# Fitting a nanobody to the loops and strands of a DUF7668 domain

A surface that mixes carboxylates with exposed hydrophobic side chains is awkward to cover, because a binder must displace water from the greasy parts without stranding the charges. The site on this target, a DUF7668 domain-containing protein from Gammaproteobacteria, posed that problem for a nanobody.

Target sequence: MTVPIVKDEETQQPIPTIWRDTIVKIVDAIRFNNIDDFNAIPYVKGVSEKDAEGFQENIEDYGCRLTNLPDATWQSSTCQWMREYWDALIDLYTVEEGESDLALYLRVHEKGQKFEFEVMSIHVG

Starting nanobody: EVQLVESGGGLVKPGGSLRLSCAASGFTVSDYALAWFRQAPGKEREFVSAIHRVGRTYYADSVKGRFTISRDNAKNSLYLQMNSLRAEDTAVYYCAARSRWYILGSFEYFGHYWGQGTLVTVSS

Co-folded model of the target and the binder:
Amino acid sequence: MTVPIVKDEETQQPIPTIWRDTIVKIVDAIRFNNIDDFNAIPYVKGVSEKDAEGFQENIEDYGCRLTNLPDATWQSSTCQWMREYWDALIDLYTVEEGESDLALYLRVHEKGQKFEFEVMSIHVG
Amino acid sequence: EVQLVESGGGLVKPGGSLRLSCAASGFTVSDYALAWFRQAPGKEREFVSAIHRVGRTYYADSVKGRFTISRDNAKNSLYLQMNSLRAEDTAVYYCAARSRWYILGSFEYFGHYWGQGTLVTVSS
């Protein structure tokens, strides 16, 4: 089932299908703590070493290791249109617990016919 | 229409126990971070305990080991079991729900709800 892009300021929506491959790549780069792989992802705003360290610190403070992003995340992860961009929360999964309270917070910007992704944080929601 | 309704407050002697309940309507408790706060007369409202969406729990240092937060998704309810009560636990206790979307001013969202409170008095 294809999930469309929706511009509705009043409701949360499931994550559009066309964003999902890029989000999986973002999670993999963070999971392996590989800033070069992260900064090579097309249409993803690069991060500094300090930002990448912050993501890792928050994951370590939670006390678990991330897995790859499973299809199950699409049943609970959501986004919302904010007039000029979408905010999105992606539920992260761990080896030790499976589903976790960790979320990846993204902003998604429309750039012509393309989308640009910005990682804002990893945090407990 | 979202509502949080606390119950179970009352007068109890030091060393006693009390269980607070919070019934939620208009939303599903398992989708929210849920918390108890309390406010003693003349003091600011303070954090007591929270339970997050997947079940991790958090406690203020002053209540660790004495209070237990829990929820019942089937009854759409939050609970606070309070044991070994002390005079300083006297306060109005509030149930709160926070959407996981809440990041201080970063999202526009609708998940900040408070109950009206239930009074707990610990006195001889």

Every structure here was computed, and each effect reflects a model's assessment of the interface rather than a measurement. Each variant was made from the best design at that point, called the parent. Substitutions are always in the binder, and numbering is sequential along each chain, with no antibody scheme.

## 1. Arg56Trp

The first variant replaced Arg56 in CDR2 with tryptophan. The starting nanobody could not be placed reliably on the target, so the arginine had no assignable partners. Here the substitution lowered predicted binding. The variant's placement was also uncertain, leaving no structural explanation.

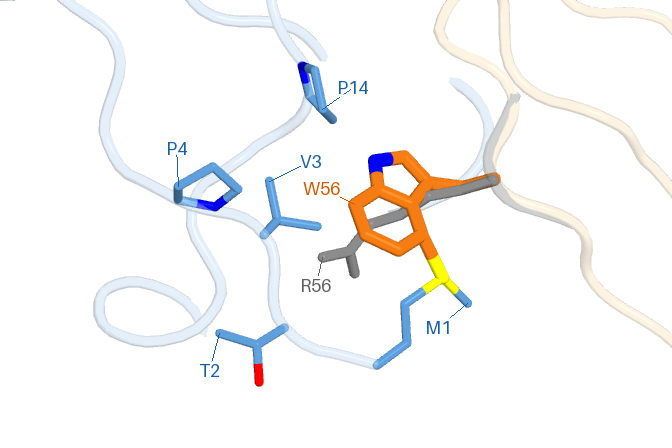
Arg56Trp near target Met1, Thr2, Val3, Pro4 and Pro14, with the parent laid onto the variant's pose, the old side chain gray, the new one orange and target residues blue. The close-ups each come from a single predicted structure, whose polar contacts are dashed; the description keeps to bonds found in a majority of the models.

## 2. Ile103Pro

In CDR3, Ile103, whose contacts were equally unknown, became proline. Grafting this onto the parent loosened its modelled grip. With neither complex well defined, the loss could not be traced to any interaction.

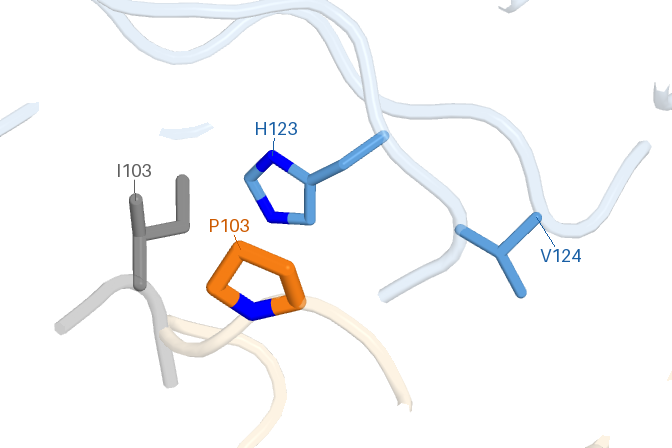
Ile103Pro near target His123 and Val124, with the parent laid onto the variant's pose.

## 3. His52Phe

His52 in CDR2, likewise without assignable partners, was changed to phenylalanine. The consequence was a large improvement in predicted binding, and this variant became the parent.

The complex now had a well-defined arrangement, with Phe52 against target Asp101, Val124 and Gly125. A phenyl ring has no polar atoms to satisfy on burial, so it probably suited the surface around the target's Val124 better than imidazole did.

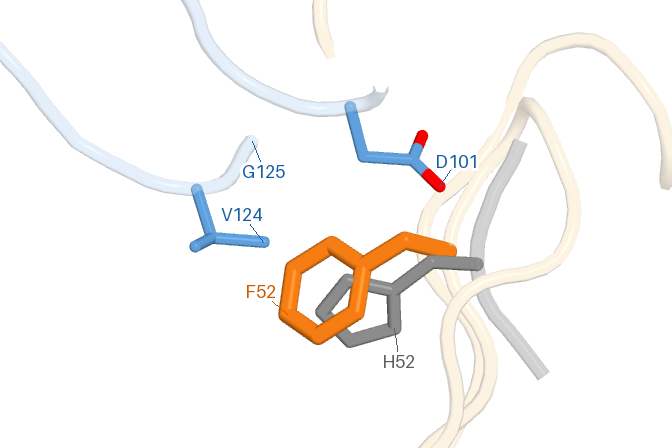
His52Phe with target Asp101, Val124 and Gly125.

## 4. Arg53Lys

Lysine replaced CDR2's Arg53, which formed salt bridges with target Asp91 and Glu99 and a hydrogen bond from its backbone to target Asp101. In this binder, the substitution reduced predicted binding.

Lys53 kept the links to Asp91 and Asp101 but lost Glu99. Charge alone was apparently insufficient, perhaps because a broad guanidinium group can engage neighbouring carboxylates in more ways than lysine's amine.

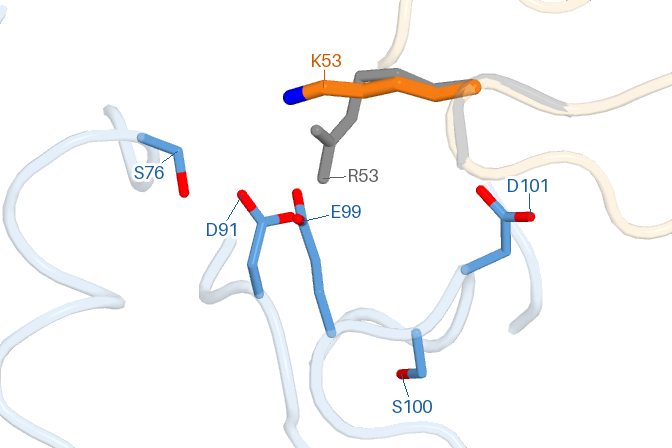
Arg53Lys with target Ser76, Asp91, Glu99, Ser100 and Asp101.

## 5. Tyr109Asp

Tyr109 in CDR3, which had no persistent contact with the target, became aspartate. Here the substitution raised computed binding, and it was carried forward.

Asp109 also stayed clear of the target, while binder Arg100 lost a hydrogen bond to the backbone of target Ser76. These contacts do not explain the gain, although an indirect effect on the shape of CDR3 is possible.

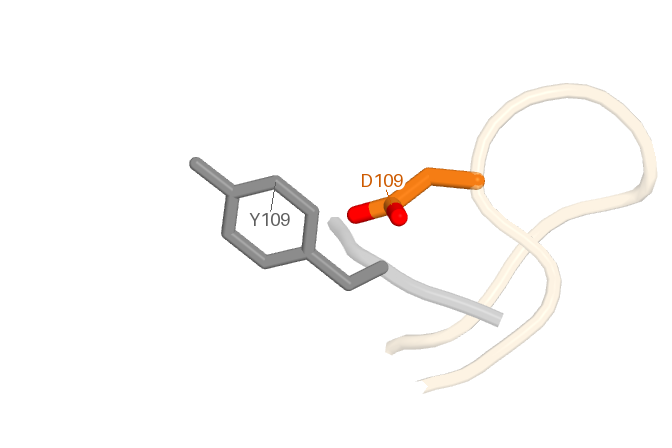
Tyr109Asp, with no target residue near enough to draw.

## 6. Arg100Pro

Proline replaced CDR3's Arg100, which lay against target Leu89 and paired with target Asp91. Adding this to the parent greatly loosened its predicted grip.

Pro100 only grazed Leu89 and the salt bridge was gone, though binder Trp101 picked up contact with target Gln80. Arginine seemed to suit this mixed surface by offering a hydrocarbon stem to the leucine and a charged tip to the aspartate.

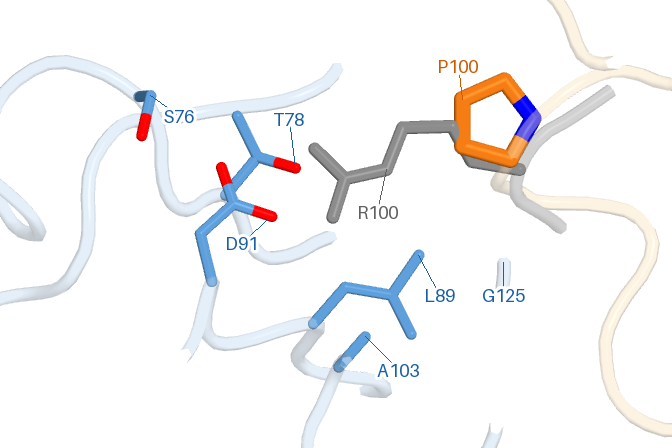
Arg100Pro amid target Ser76, Thr78, Leu89, Asp91, Ala103 and Gly125.

## 7. Arg100Thr

The same arginine, spanning target Leu89 and Asp91, was next exchanged for threonine. Modelled binding worsened sharply, and the nanobody could no longer be positioned with confidence. Threonine lacks proline's backbone-locking ring, so the likelier cause common to both losses was removal of the long, cationic side chain.

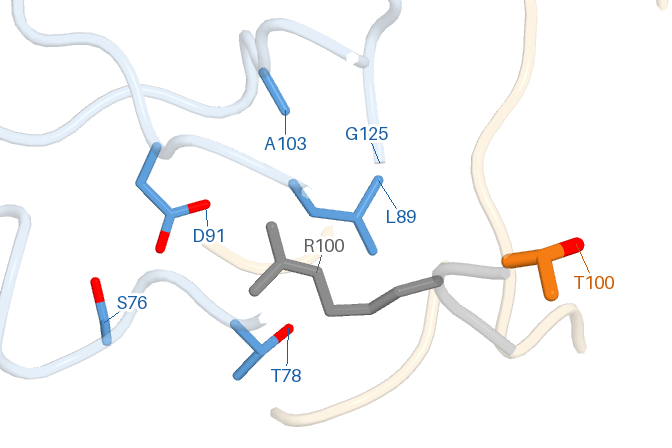
Arg100Thr amid target Ser76, Thr78, Leu89, Asp91, Ala103 and Gly125.

## 8. Ile103Pro

This substitution recurred in a parent where Ile103 rested on the target's strands at Leu89, Tyr105 and His123. In this binder, it reduced predicted binding.

Pro103 retained only His123. Binder Arg100 gained a backbone hydrogen bond to that histidine and contact with target Gly125, but these apparently did not repay the lost hydrophobic coverage or any strain on the loop.

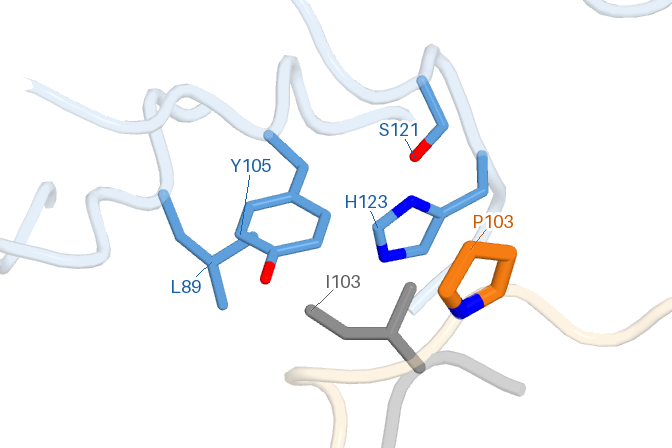
Ile103Pro with target Leu89, Tyr105, Ser121 and His123.

## 9. Val54Gln

Glutamine replaced CDR2's Val54, which nestled against the target loop of Glu99, Ser100 and Asp101 and hydrogen-bonded through its backbone to that aspartate. Here the change lowered expected affinity.

Gln54 kept all those interactions, so the contacts offer no explanation. A longer, more flexible polar side chain may simply have cost more to hold in place.

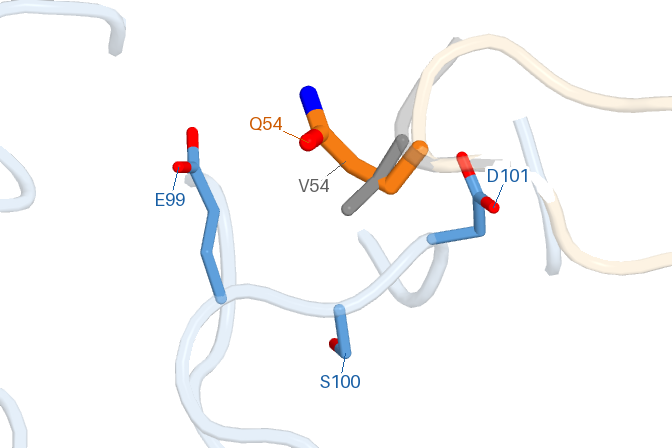
Val54Gln beside target Glu99, Ser100 and Asp101.

## 10. Val54His

Val54, still against that target loop, was then changed to histidine. Grafting it onto the parent loosened the computed grip.

His54 preserved the same partners, and binder Trp101 gained contact with target Gln80. Together with the glutamine result, this suggested a preference for a compact, nonpolar side chain, even beside an acidic loop.

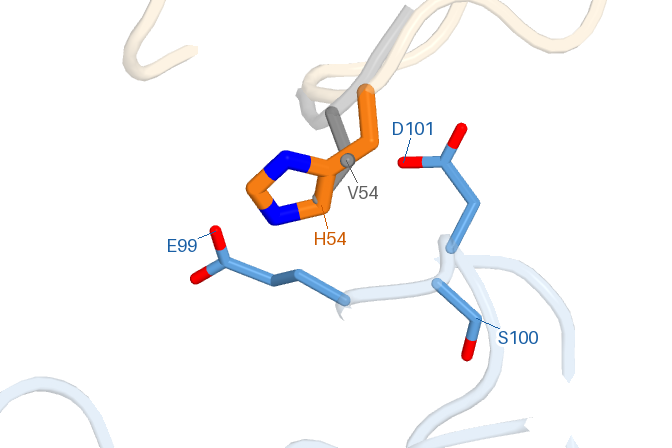
Val54His beside target Glu99, Ser100 and Asp101.

## 11. Arg56Met

Methionine replaced Arg56. In this parent the arginine leaned on target Tyr62 and Asp101, hydrogen-bonded to the backbone of Tyr62, formed a salt bridge with target Glu97 and bonded to Asp101 through its own backbone. The consequence was a large fall in predicted binding.

Met56 kept the packing and the bond to Asp101, but lost the salt bridge and the Tyr62 hydrogen bond. Binder Trp101 also lost contact with target Ala88. Since methionine resembles arginine's stem, the polar head was probably what mattered.

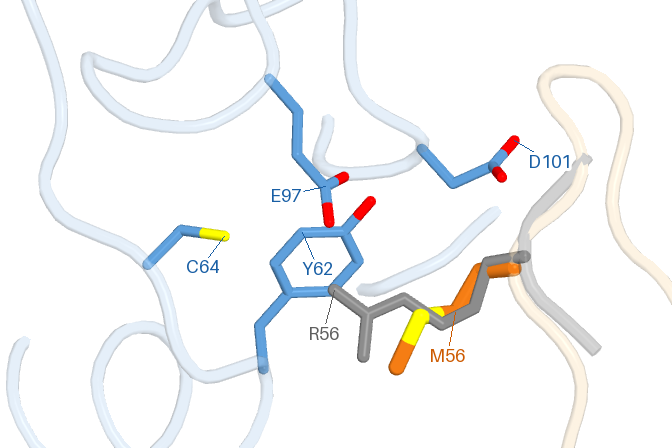
Arg56Met with target Tyr62, Cys64, Glu97 and Asp101.

## 12. Leu104Ser

Leu104 in CDR3, which had no consistent partner on the target, became serine. In this binder, the substitution boosted modelled binding, and it joined Phe52 and Asp109 in the parent.

Ser104 lightly brushed target His123 and Val124, and binder Trp101 gained contact with target Gln80. That contact had also appeared in lower-ranked variants, so it was no guarantee of improvement. Trading an unused hydrophobic group for a small, easily solvated one may have helped the loop settle.

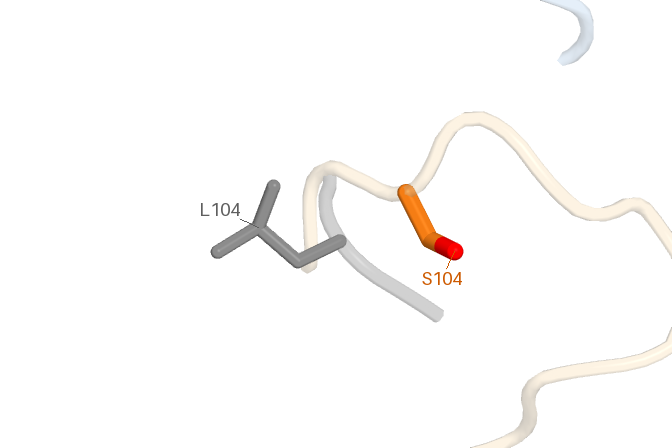
Leu104Ser, with no target residue near enough to draw.

## 13. Trp101Ile

Isoleucine replaced CDR3's Trp101, which hydrogen-bonded to target Gln12 and spread across target Gln12, Thr78, Cys79, Gln80, Asp87 and Leu89. Here the substitution lowered predicted binding steeply.

Ile101 lost the hydrogen bond and the reach to Asp87. Elsewhere, binder Arg53 gained a salt bridge with target Glu99, absent in this parent, and binder Tyr58 met target Val124. Those additions evidently could not replace the indole's broad face and hydrogen-bond donor.

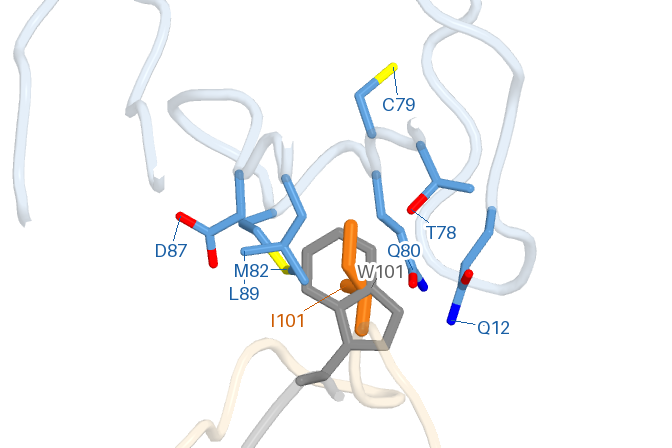
Trp101Ile with target Gln12, Thr78, Cys79, Gln80, Met82, Asp87 and Leu89.

## 14. Arg56Glu

This variant reversed the charge of Arg56, the partner of target Tyr62, Glu97 and Asp101. Placing glutamate in the parent loosened its predicted grip.

Glu56 kept the packing and the backbone bond to Asp101, but lost the Tyr62 hydrogen bond and put a negative charge near Glu97. Binder Tyr58 gained contact with target Val124. Loss of the guanidinium group again seemed responsible, though the contacts do not explain why the penalty was milder than methionine's in an earlier parent.

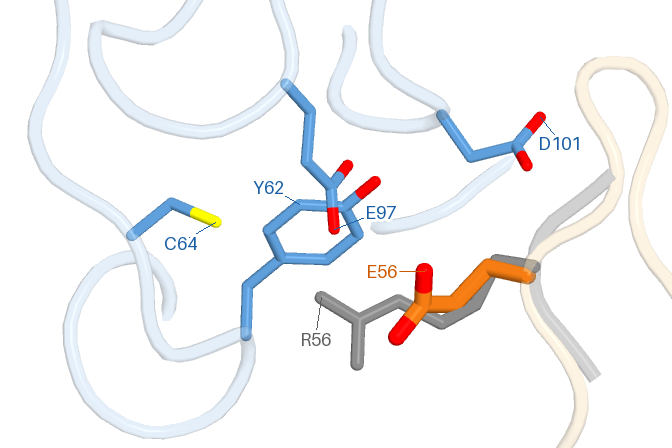
Arg56Glu with target Tyr62, Cys64, Glu97 and Asp101.

## 15. Phe52Pro

Proline replaced Phe52, which covered target Asp101, Val124 and Gly125. The result was much worse computed binding.

Pro52 touched only Asp101, and binder Arg53, Val54 and Gly55 all lost their backbone hydrogen bonds to that residue. New hydrogen bonds ran from binder Tyr58 to target Asp101, and from binder Arg98 and Arg100 to the target backbone at Gly125 and Ser76, respectively. Proline probably both removed the aromatic packing and distorted the CDR2 turn that cradled the aspartate.

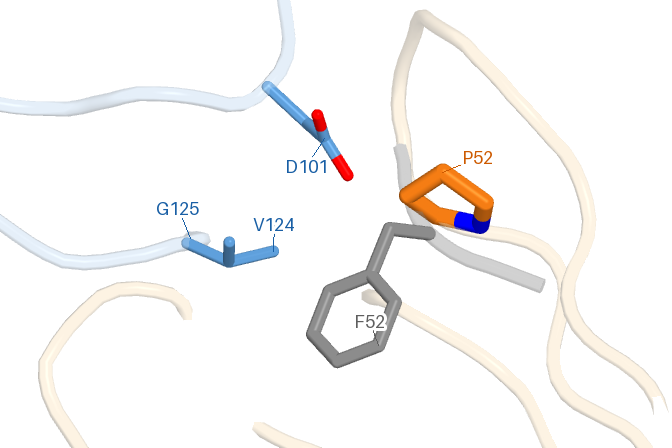
Phe52Pro with target Asp101, Val124 and Gly125.

## 16. Ser104Pro

Ser104, in glancing contact with target His123 and Val124, became proline. In this binder, the substitution reduced expected affinity. Pro104 made no lasting contact with the target. With so little contact to lose, a restricted backbone or the loss of serine's polarity seemed the likelier cause.

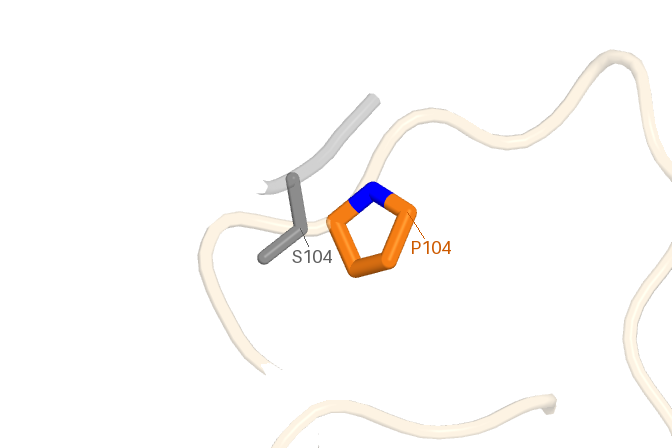
Ser104Pro, with no target residue near enough to draw.

## 17. Arg100Glu

Glutamate replaced Arg100, which still lay on target Leu89 and paired with target Asp91. Here the substitution greatly lowered predicted binding and left the nanobody's placement uncertain. Repulsion from Asp91 was plausible, but neutral replacements had also been very costly, so losing arginine may have been enough.

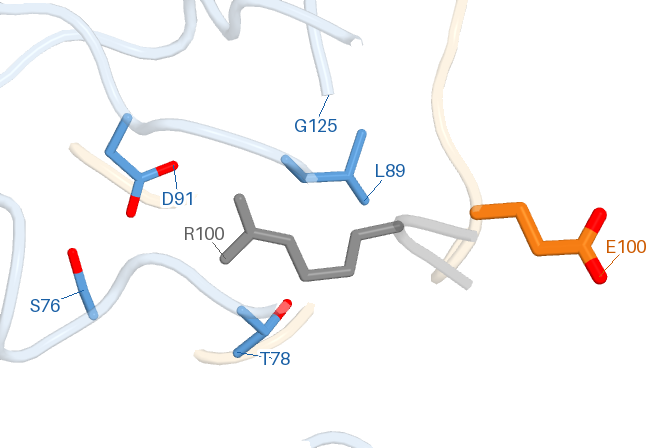
Arg100Glu amid target Ser76, Thr78, Leu89, Asp91 and Gly125.

## What this target wants from a binder

The best design was variant 12, carrying His52Phe, Leu104Ser and Tyr109Asp. It ranked far above the start in predicted binding and had a confidently modelled interface.

Final nanobody: EVQLVESGGGLVKPGGSLRLSCAASGFTVSDYALAWFRQAPGKEREFVSAIFRVGRTYYADSVKGRFTISRDNAKNSLYLQMNSLRAEDTAVYYCAARSRWYISGSFEDFGHYWGQGTLVTVSS

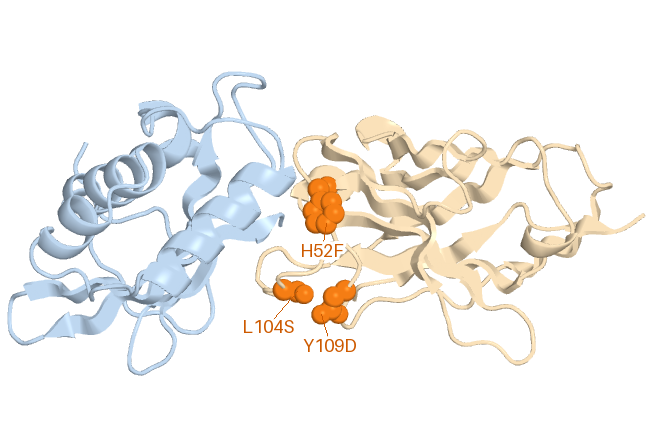
The whole final complex, with the target pale blue, the binder pale orange and the side chains changed by His52Phe, Leu104Ser and Tyr109Asp as orange spheres.

The predictions favored a CDR2 turn whose backbone, from Arg53 through Arg56, hydrogen-bonded to target Asp101. They preferred a nonpolar aromatic ring at binder position 52, a compact valine at 54, and arginines at 53 and 56 facing target Asp91 and Glu97, respectively.

In CDR3 they favored arginine at 100 to span target Leu89 and Asp91, tryptophan at 101 to cover the strands and reach target Gln12, and a branched hydrophobic residue at 103 against target Tyr105 and His123. Binder Arg98 also bonded to the backbone of target Val124, but was never varied. At the margins, serine at 104 and aspartate at 109 ranked above bulkier, more hydrophobic residues.

The predictions argued against shortening, neutralizing or reversing the interface arginines where this was tried, against shrinking Trp101 or putting larger polar groups at 54, and against proline at binder positions 52, 100, 103 and 104.